Client: The target is a GyrI-like domain-containing protein from Archaea: MGSAVESVTCCEEMHKAFDAKANGDVQVGELPAITRVTGRVAWYVYQGPYQDISSEGWDVFWRKFATANLKMEGAPGDVYVCGPGCHKEDRQEKMLTILWAPVV

My starting design is an antibody Fv: VH: EVQLVESGGGLVQPGGSLRLSCAASGFTISSFAIHWVRQAPGKGLEWVAAIKVSRGTTYYADSVKGRFTISADTSKNTAYLQMNSLRAEDTAVYYCSRPYYGPFLAVWGQGTLVTVSS VL: DIQMTQSPSSLSASVGDRVTITCRASQDTYGLVAWYQQKPGKAPKLLIYSFNNLQSGVPSRFSGSRSGTDFTLTISSLQPEDFATYYCQQNFDYPYTFGQGTKVEIK

Modelled complex:
Amino acid sequence: MGSAVESVTCCEEMHKAFDAKANGDVQVGELPAITRVTGRVAWYVYQGPYQDISSEGWDVFWRKFATANLKMEGAPGDVYVCGPGCHKEDRQEKMLTILWAPVV
Amino acid sequence: EVQLVESGGGLVQPGGSLRLSCAASGFTISSFAIHWVRQAPGKGLEWVAAIKVSRGTTYYADSVKGRFTISADTSKNTAYLQMNSLRAEDTAVYYCSRPYYGPFLAVWGQGTLVTVSS
Amino acid sequence: DIQMTQSPSSLSASVGDRVTITCRASQDTYGLVAWYQQKPGKAPKLLIYSFNNLQSGVPSRFSGSRSGTDFTLTISSLQPEDFATYYCQQNFDYPYTFGQGTKVEIK
Repeated sequence: MGSAVESVTCCEEMHKAFDAKANGDVQVGELPAITRVTGRVAWYVYQGPYQDISSEGWDVFWRKFATANLKMEGAPGDVYVCGPGCHKEDRQEKMLTILWAPVV
Repeated sequence: EVQLVESGGGLVQPGGSLRLSCAASGFTISSFAIHWVRQAPGKGLEWVAAIKVSRGTTYYADSVKGRFTISADTSKNTAYLQMNSLRAEDTAVYYCSRPYYGPFLAVWGQGTLVTVSS
Repeated sequence: DIQMTQSPSSLSASVGDRVTITCRASQDTYGLVAWYQQKPGKAPKLLIYSFNNLQSGVPSRFSGSRSGTDFTLTISSLQPEDFATYYCQQNFDYPYTFGQGTKVEIK
């Protein structure tokens, strides 16, 4: 009974919840309670390596946020919902991060 | 504390070369883009180059393309700007900078002066 | 390349004045414009990102707005520490060009 097996299990529910939206459009509304982010947010599901979140993931978020003509009402953030410990093979391309910003 | 410290500036003759360093602390450069921005004495800011360190993708202003090379050494947590075929108009304070959320340059070093003069 | 045309190049103002600085982008930036403050001998400091979002620690007298490709930085009541040079930058497409700068001086 090792942490690697438990890590793989923790990602299955996250992939089930978020895969359909991965690398898609910015959503507006409330995030699922499991994220512990409350209130109305613009949010985007980034699937890919953590190293690329800042330079690639956030670039996409901001382009989509801007074209949707949204107004931020607070500091943005990220939620790591499926990380490196959750895959047996360290499959960085399958990692999931939610990028979000509070909106008016 | 997140910091960037530039070094390697100095006096160099036209046609010469110089390598600037941008040493990062408090974060790992492999997860970020690093930018170089310069400012000639009494003039405005000019964006020079950037590297997306993870994939090694580079971008250059037309004024330096072919003469300057941006690079990174993740083992030293340091980015570099190799400047070749230097001209008088390259005289400037050179800053390195890093974004945080997206492309906006949130963290800046204090700059290093490059003087290109006979 | 996207050109950022900033105006005015300089202005004189008194403490308490309302100050307005503008930038025009030559192409749509989708609001990806930042504003920086620079004091003599110092590195630039990020004030506003994505045209209207204040960076942490920036006083609320600073605000930004957008109308299409026109961007405005406003200081609602100028303070002694606000005498500096201000730059806009577009962050949509490489090269990430700056405006020419606006020097705000004491009258």

Where does it bind?

Consultant: The predicted site centres on a helical stretch of the target carrying Trp58, Asp59, Trp62 and Arg63, flanked by loops with Gln51, Asp52, Met72 and Pro76. All structures and effects on binding here are computed, not measured.

Numbering is sequential along each chain. Binder residues are marked heavy or light, and all others belong to the target. Each mutant is compared with the parent, the best design so far.

Client: What happens with heavy Thr57 to Lys and heavy Tyr101 to Gln?

Consultant: Computed binding holds about level, so the parent stays. Heavy 57 makes no lasting contact as either residue. Heavy Gln101 lies against target Trp58 and Pro76 as the tyrosine does, and adds a backbone hydrogen bond to Trp62, suggesting that a ring is not essential there.

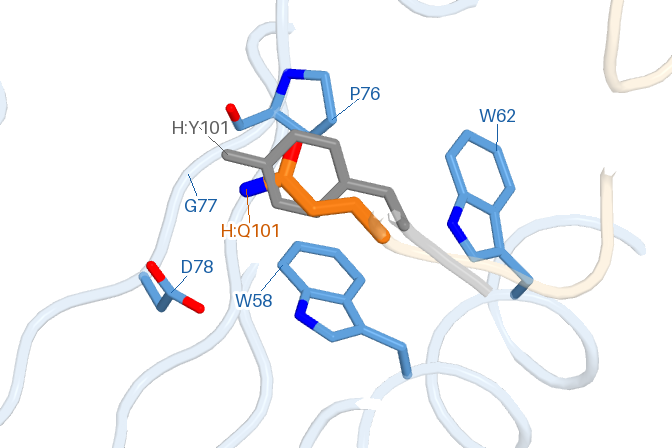
Heavy Tyr101 to Gln near target Trp58, Trp62 and Pro76, with the old side chain gray, the new one orange and target residues blue. Only one of the repeated predictions is pictured each time, with dashes for its possible hydrogen bonds; the discussion ignores those that don't recur across predictions.

Client: And heavy Ser31 to Arg, heavy Arg55 to Tyr and heavy Tyr101 to Phe?

Consultant: Computed binding goes down sharply. In the parent, heavy Ser31 only brushes the target, heavy Arg55 forms a salt bridge with Asp52, and heavy Tyr101 meets Trp58 and Pro76. Losing the bridge may matter, but the mutant cannot be placed reliably, so its contacts are unknown.

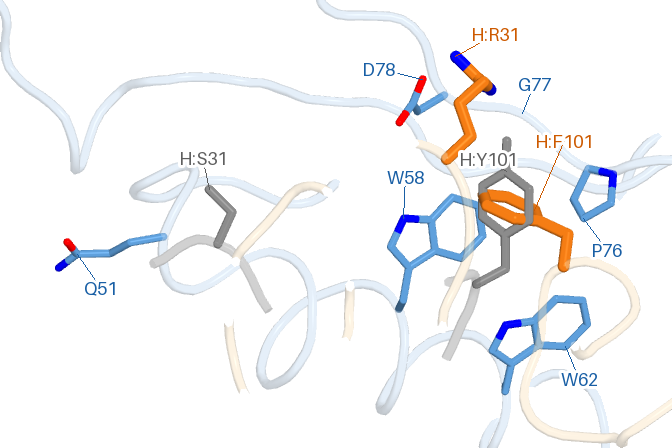
Heavy Tyr101 to Phe and heavy Ser31 to Arg, with target Gln51, Trp58, Trp62 and Pro76.

Client: What about heavy Pro103 to Lys, light Tyr49 to Val and light Asn52 to Gln?

Consultant: Computed binding goes up, and this mutant becomes the parent. Where proline hardly reaches target Asp59, heavy Lys103 forms a salt bridge with it and rests against Trp62. Lysine plausibly suits this spot by offering a charged tip to the acid and a hydrocarbon stem to the ring.

Light Val49 gives up the tyrosine's packing against Trp62 and Met72, while light Gln52 makes only glancing contact, like the asparagine. The bridge is a likely contributor, though no change is isolated.

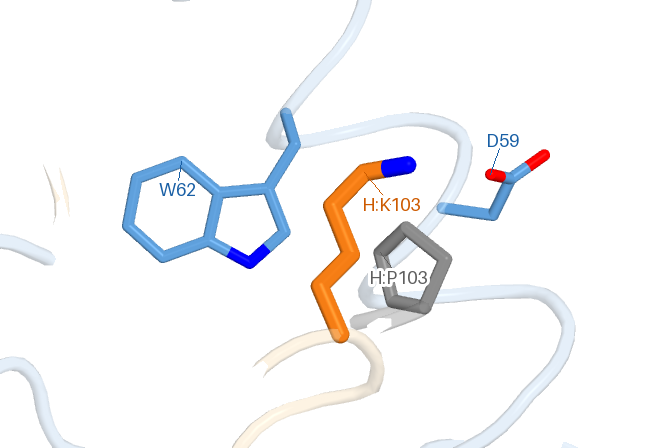
Heavy Pro103 to Lys beside target Asp59 and Trp62.

Client: How about heavy Lys52 to Tyr, heavy Lys103 to Trp and light Tyr30 to Leu?

Consultant: That sends computed binding far down, leaving no dependable placement. Neutral rings cannot keep the salt bridges from heavy Lys52 to target Glu56 and Asp59, or from heavy Lys103 to Asp59. This acidic patch probably needs positive partners, although replacing light Tyr30, which lies against Ala66 and Thr67, may also cost something.

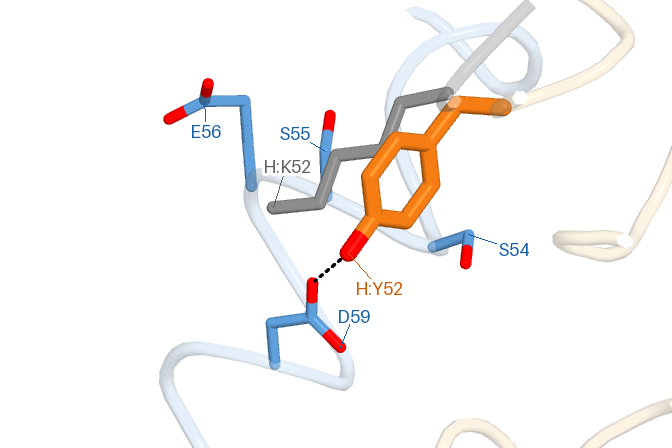
Heavy Lys52 to Tyr with target Ser55, Glu56 and Asp59.

Client: Light Tyr30 to Ala, light Leu32 to Pro and light Val49 to Arg?

Consultant: Computed binding drops steeply, and the binder shifts. Light Ala30 keeps target Ala66 but loses Thr67, light Pro32 meets Met72 instead of Trp62 and Ala66, and light Arg49 grazes Ala75 rather than Met72. Heavy Lys103 loses its salt bridge, and heavy Lys52 ends up near the similarly charged Arg63. Light chain packing may help keep the heavy chain's charges aligned.

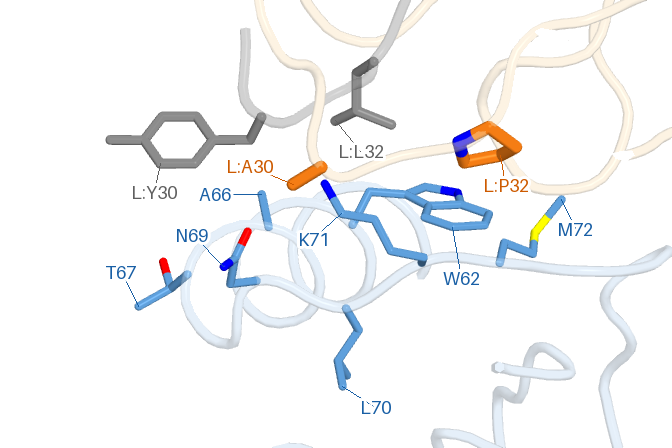
Light Tyr30 to Ala and light Leu32 to Pro, with target Trp62, Ala66, Thr67 and Met72.

Client: What do heavy Ser31 to Thr and heavy Ser54 to Gln do?

Consultant: They bring computed binding down. Heavy Thr31 turns faint contacts into packing on target Gln51 and a backbone hydrogen bond to target Ser54. Heavy Gln54 still meets Gln51 but loses serine's hydrogen bond to Asp52, so the short hydroxyl side chain may fit this loop better.

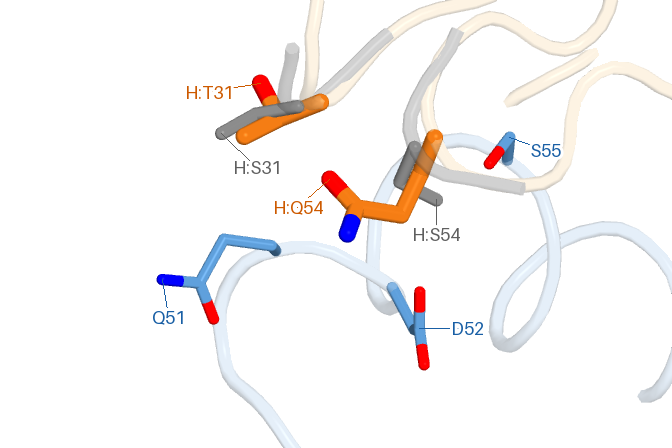
Heavy Ser31 to Thr and heavy Ser54 to Gln, with target Gln51, Asp52 and Ser55.

Client: And heavy Lys52 to Asp with heavy Phe104 to Val?

Consultant: Computed binding goes down heavily, with no trustworthy arrangement to inspect. Judging from the parent, heavy Asp52 would face the negative charges of target Glu56 and Asp59, while heavy Val104 would cover less of Trp62 than phenylalanine does. Either could be responsible.

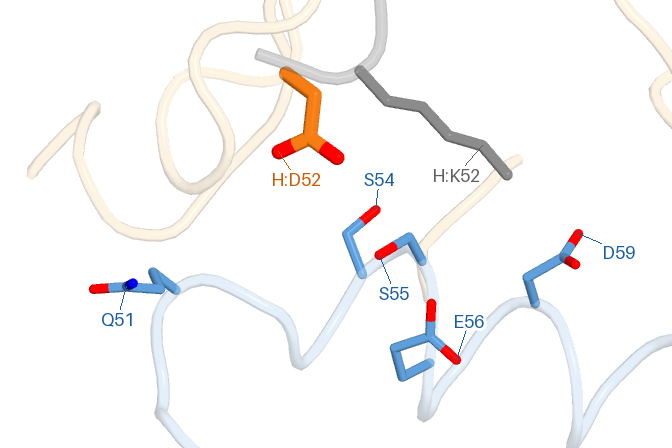
Heavy Lys52 to Asp with target Ser55, Glu56 and Asp59.

Client: What about light Ser50 to Ala and light Phe92 to Asp?

Consultant: Computed binding rises, and both changes carry forward. Neither old residue has a consistent contact in the parent. Now light Ala50 sits against target Trp62, and light Asp92 forms a salt bridge with Arg63. A methyl beside a ring and an acid beside a base both make chemical sense, though their shares cannot be separated. Heavy Tyr101 and light Val49 also settle against Trp62, and light Gln52 hydrogen bonds to the backbone of Asn69.

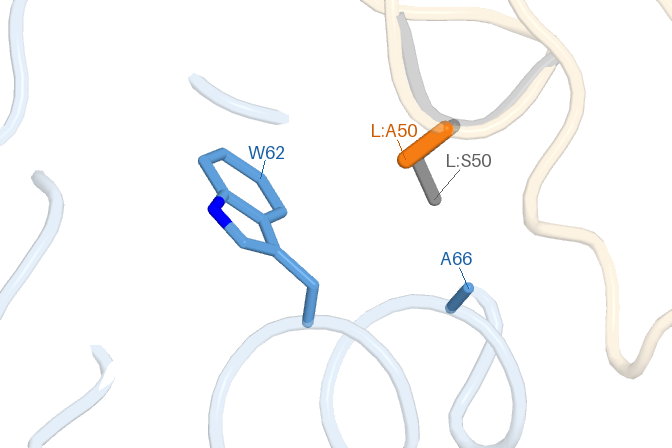
Light Ser50 to Ala near target Trp62 and Ala66, with the old binder overlaid on the new pose.

Client: Heavy Ser54 to Gln, heavy Lys103 to His and light Asp92 to Glu?

Consultant: Here computed binding goes down. Light Glu92 preserves the bridge to target Arg63, but heavy Gln54 loses hydrogen bonds to Gln51 and Asp52. Heavy His103, probably mostly uncharged, offers Asp59 a hydrogen bond in place of a salt bridge. Heavy Tyr100 and heavy Tyr101 also lose packing on Trp62. The heavy chain changes seem the likelier causes.

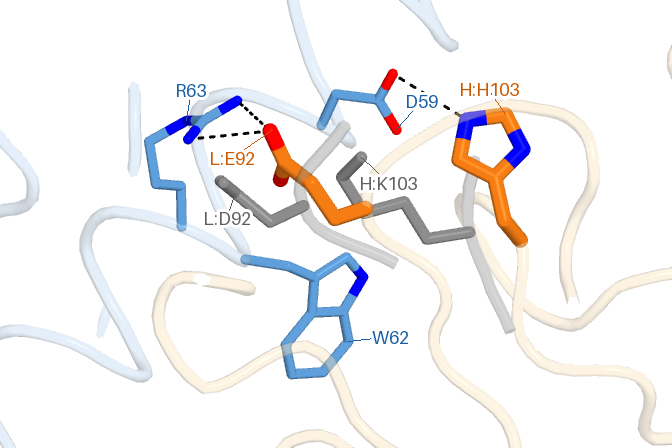
Heavy Lys103 to His and light Asp92 to Glu, with target Asp59, Trp62 and Arg63.

Client: How do light Gln52 to Trp and light Asn53 to Phe fare?

Consultant: Computed binding falls a long way, and the binder's position becomes uncertain. In the parent, light Gln52 hydrogen bonds to the target backbone at Asn69 and Leu70, and light Asn53 does so at Met72. Bulky rings probably cannot replace these amides along an exposed backbone.

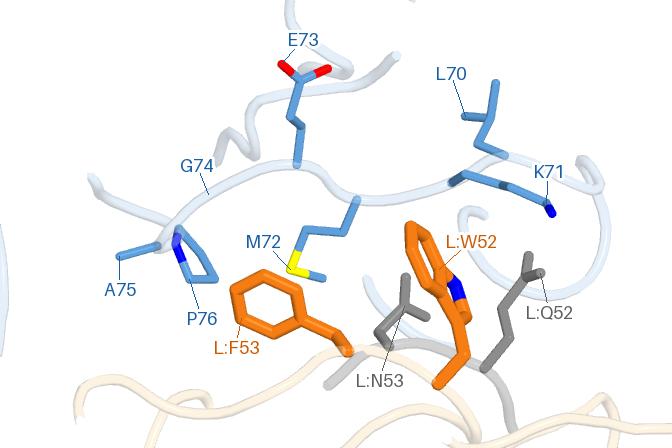
Light Gln52 to Trp and light Asn53 to Phe, with the target segment from Leu70 to Pro76.

Client: And heavy Lys52 to Arg with heavy Tyr100 to Phe?

Consultant: This pair takes computed binding up and becomes the parent. In the outgoing parent, heavy Lys52 only rests against target Ser55. Arginine, with its broader charged group, keeps that contact and adds a hydrogen bond to target Ser54 and a salt bridge with Asp59.

Heavy Phe100 retains Trp62 and Pro76 and also reaches Met72, perhaps because this nonpolar patch prefers a ring without a hydroxyl. Either change could drive the gain, which comes despite heavy Tyr101 and light Val49 losing packing on Trp62.

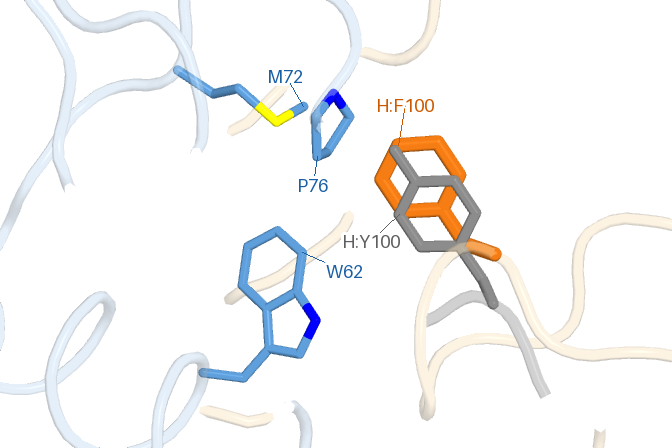
Heavy Tyr100 to Phe with target Trp62, Met72 and Pro76.

Client: What about heavy Tyr101 to His, heavy Lys103 to Tyr and light Tyr30 to Glu?

Consultant: Computed binding goes down. Heavy His101 keeps its packing but loses the hydrogen bond to the backbone of target Pro76. Heavy Tyr103 trades the Asp59 salt bridge for hydrogen bonds to Asp59 and Arg63, and heavy Phe100 comes away from Trp62 and Met72. Light Glu30 adds a bridge to Arg63, where tyrosine only packs, but apparently does not offset those losses.

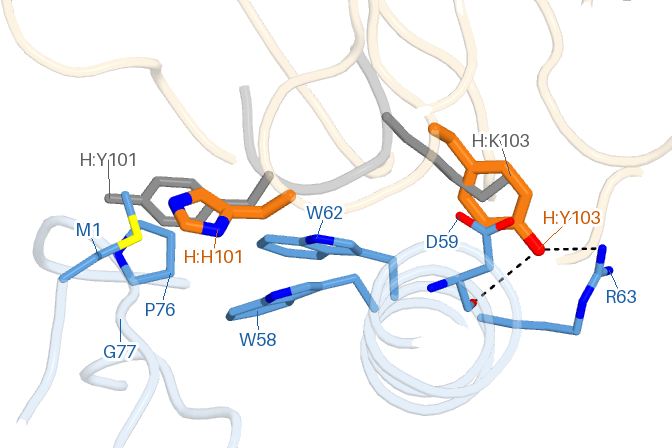
Heavy Tyr101 to His and heavy Lys103 to Tyr, with target Trp58, Asp59, Trp62, Arg63 and Pro76.

Client: Heavy Phe100 to Arg and light Phe51 to Leu?

Consultant: Computed binding plunges, and the binder docks differently. Heavy Arg100 holds none of the ring's contacts with target Trp62, Met72 and Pro76, and light Leu51 meets Glu73 instead of Ala66. A charge probably suits the nonpolar patch poorly, though the light chain change may contribute.

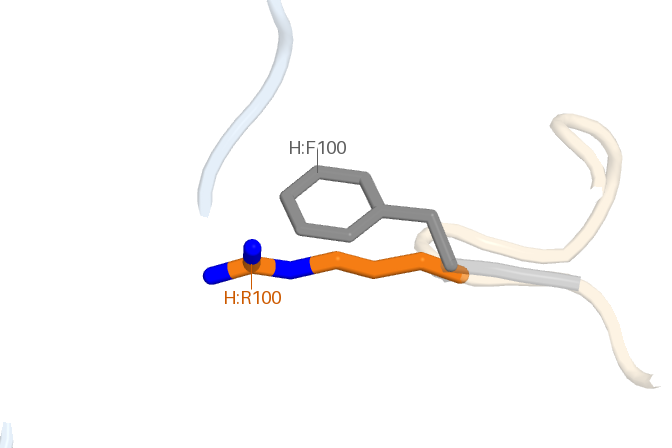
Heavy Phe100 to Arg, with the old binder overlaid on the new pose and no target residue near enough to draw.

Client: What if heavy Phe100 goes back to Tyr, alongside light Gln52 to Thr?

Consultant: Computed binding goes far down. The binder shifts, with heavy Tyr100 lying against target Ala75 and Pro76, away from Trp62 and Met72. Light Thr52 loses the backbone bonds to Asn69 and Leu70, and heavy Ser54 leaves Gln51. Earlier parents accommodate heavy Tyr100, so I suspect threonine's shorter reach, though the pair cannot prove it.

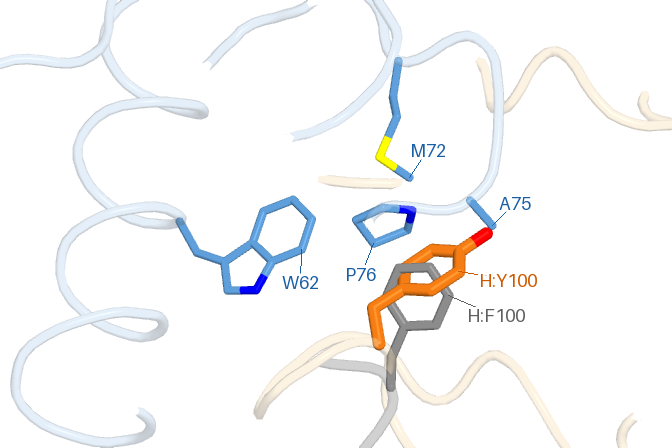
Heavy Phe100 to Tyr with target Trp62, Met72, Ala75 and Pro76.

Client: And light Tyr30 to Glu with light Val49 to Tyr?

Consultant: There is a large fall in computed binding. The local contacts do not explain it: light Glu30 swaps packing on target Arg63 for a salt bridge, and light Tyr49 covers Trp62 and Met72, where valine only skims Met72. The cost may lie elsewhere, as heavy Arg52 loses its bonds to target Ser54 and Asp59, heavy Phe100 loses Met72, and heavy Lys103 approaches the positive Arg63.

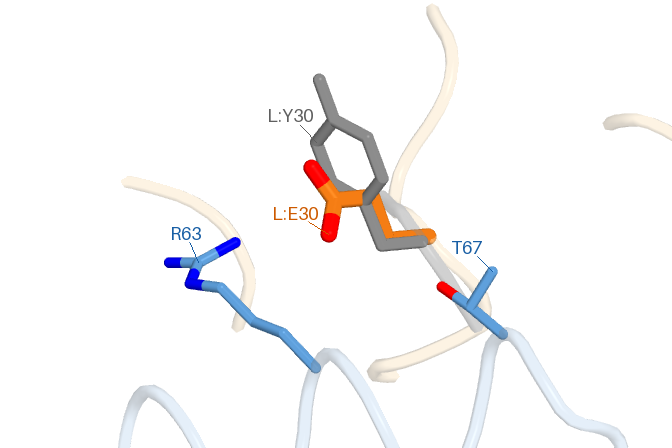
Light Tyr30 to Glu with target Arg63 and Thr67.

Client: How about light Phe51 to Leu and light Asn53 to His?

Consultant: Computed binding goes down steeply as the binder slips. Light Leu51 leaves target Ala66 and only grazes Glu73. Light His53 loses both the packing and the backbone hydrogen bond at Met72, and heavy Phe100 loses Trp62. Both mutants containing light Leu51 move, hinting that the phenylalanine helps seat the binder, but neither isolates it.

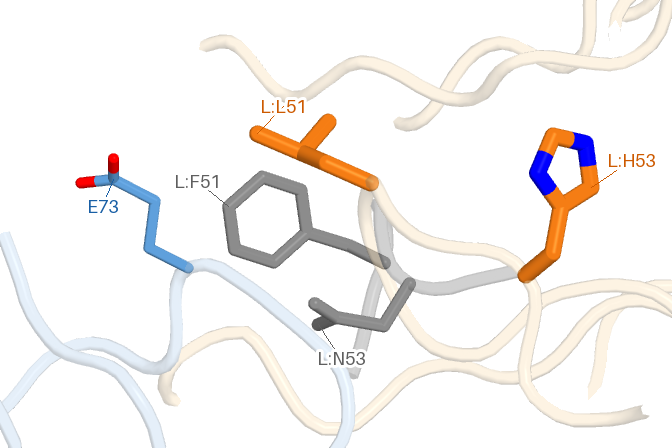
Light Phe51 to Leu and light Asn53 to His near target Glu73, with the old binder overlaid on the new pose.

Client: What about heavy Arg52 to Ser and light Leu54 to Tyr?

Consultant: Computed binding drops greatly, and the binder takes a different position. Neither new residue keeps a stable contact. Light Leu54 only brushes target Met72 in the parent, whereas heavy Arg52 engages target Ser54, Ser55 and Asp59, so losing arginine's reach and charge is the likelier cause.

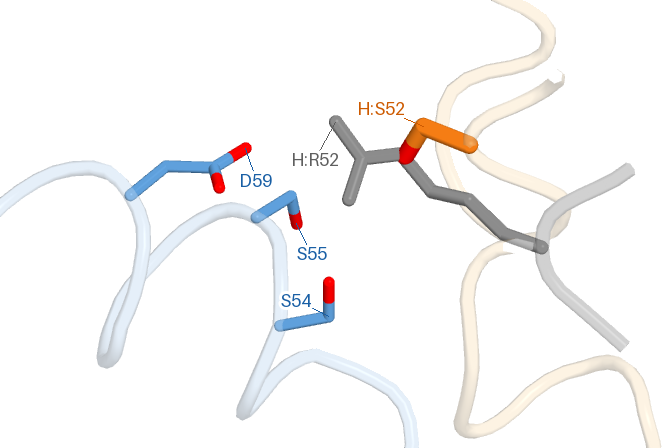
Heavy Arg52 to Ser with target Ser54, Ser55 and Asp59.

Client: Which design comes out best overall?

Consultant: The one combining heavy Lys52 to Arg, heavy Tyr100 to Phe, heavy Pro103 to Lys, light Tyr49 to Val, light Ser50 to Ala, light Asn52 to Gln and light Phe92 to Asp. Its computed binding is far above the starting design's, and its interface is predicted with confidence.

Its sequence is: VH: EVQLVESGGGLVQPGGSLRLSCAASGFTISSFAIHWVRQAPGKGLEWVAAIRVSRGTTYYADSVKGRFTISADTSKNTAYLQMNSLRAEDTAVYYCSRPFYGKFLAVWGQGTLVTVSS VL: DIQMTQSPSSLSASVGDRVTITCRASQDTYGLVAWYQQKPGKAPKLLIVAFQNLQSGVPSRFSGSRSGTDFTLTISSLQPEDFATYYCQQNDDYPYTFGQGTKVEIK

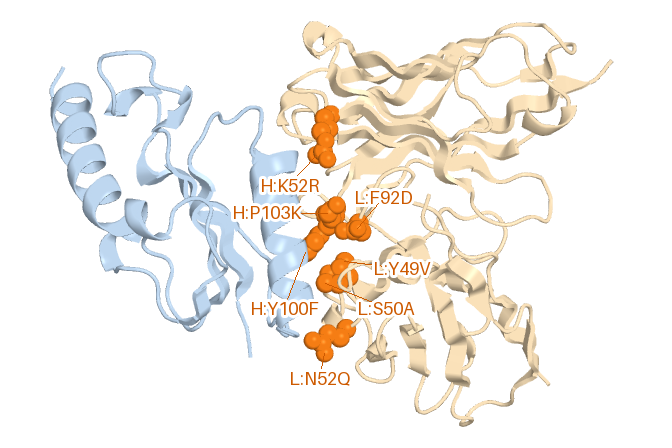
The whole final complex, with the target pale blue, the binder pale orange and side chains that differ from the start as orange spheres.

Client: So what does this target want from a binder?

Consultant: The predictions favor nonpolar cover around target Trp62, supplied by heavy Phe100, heavy Phe104, light Leu32 and light Ala50, with heavy Tyr101 against Trp58 and Pro76 and light Phe51 against Ala66. Around that core they favor matched charges: long positive side chains at heavy 52 and heavy 103 for Asp59, heavy Arg55 for target Asp52, and an acid at light 92 for Arg63. At the edges, heavy Ser54, light Gln52 and light Asn53 supply polar groups that reach the target's loop backbones.

They disfavor mutants that remove those positive charges, put a charge at heavy 100, or alter the size of those polar side chains, though each lesson comes from combined changes. An extra salt bridge, as from light Glu30, brings no predicted benefit when established contacts loosen elsewhere.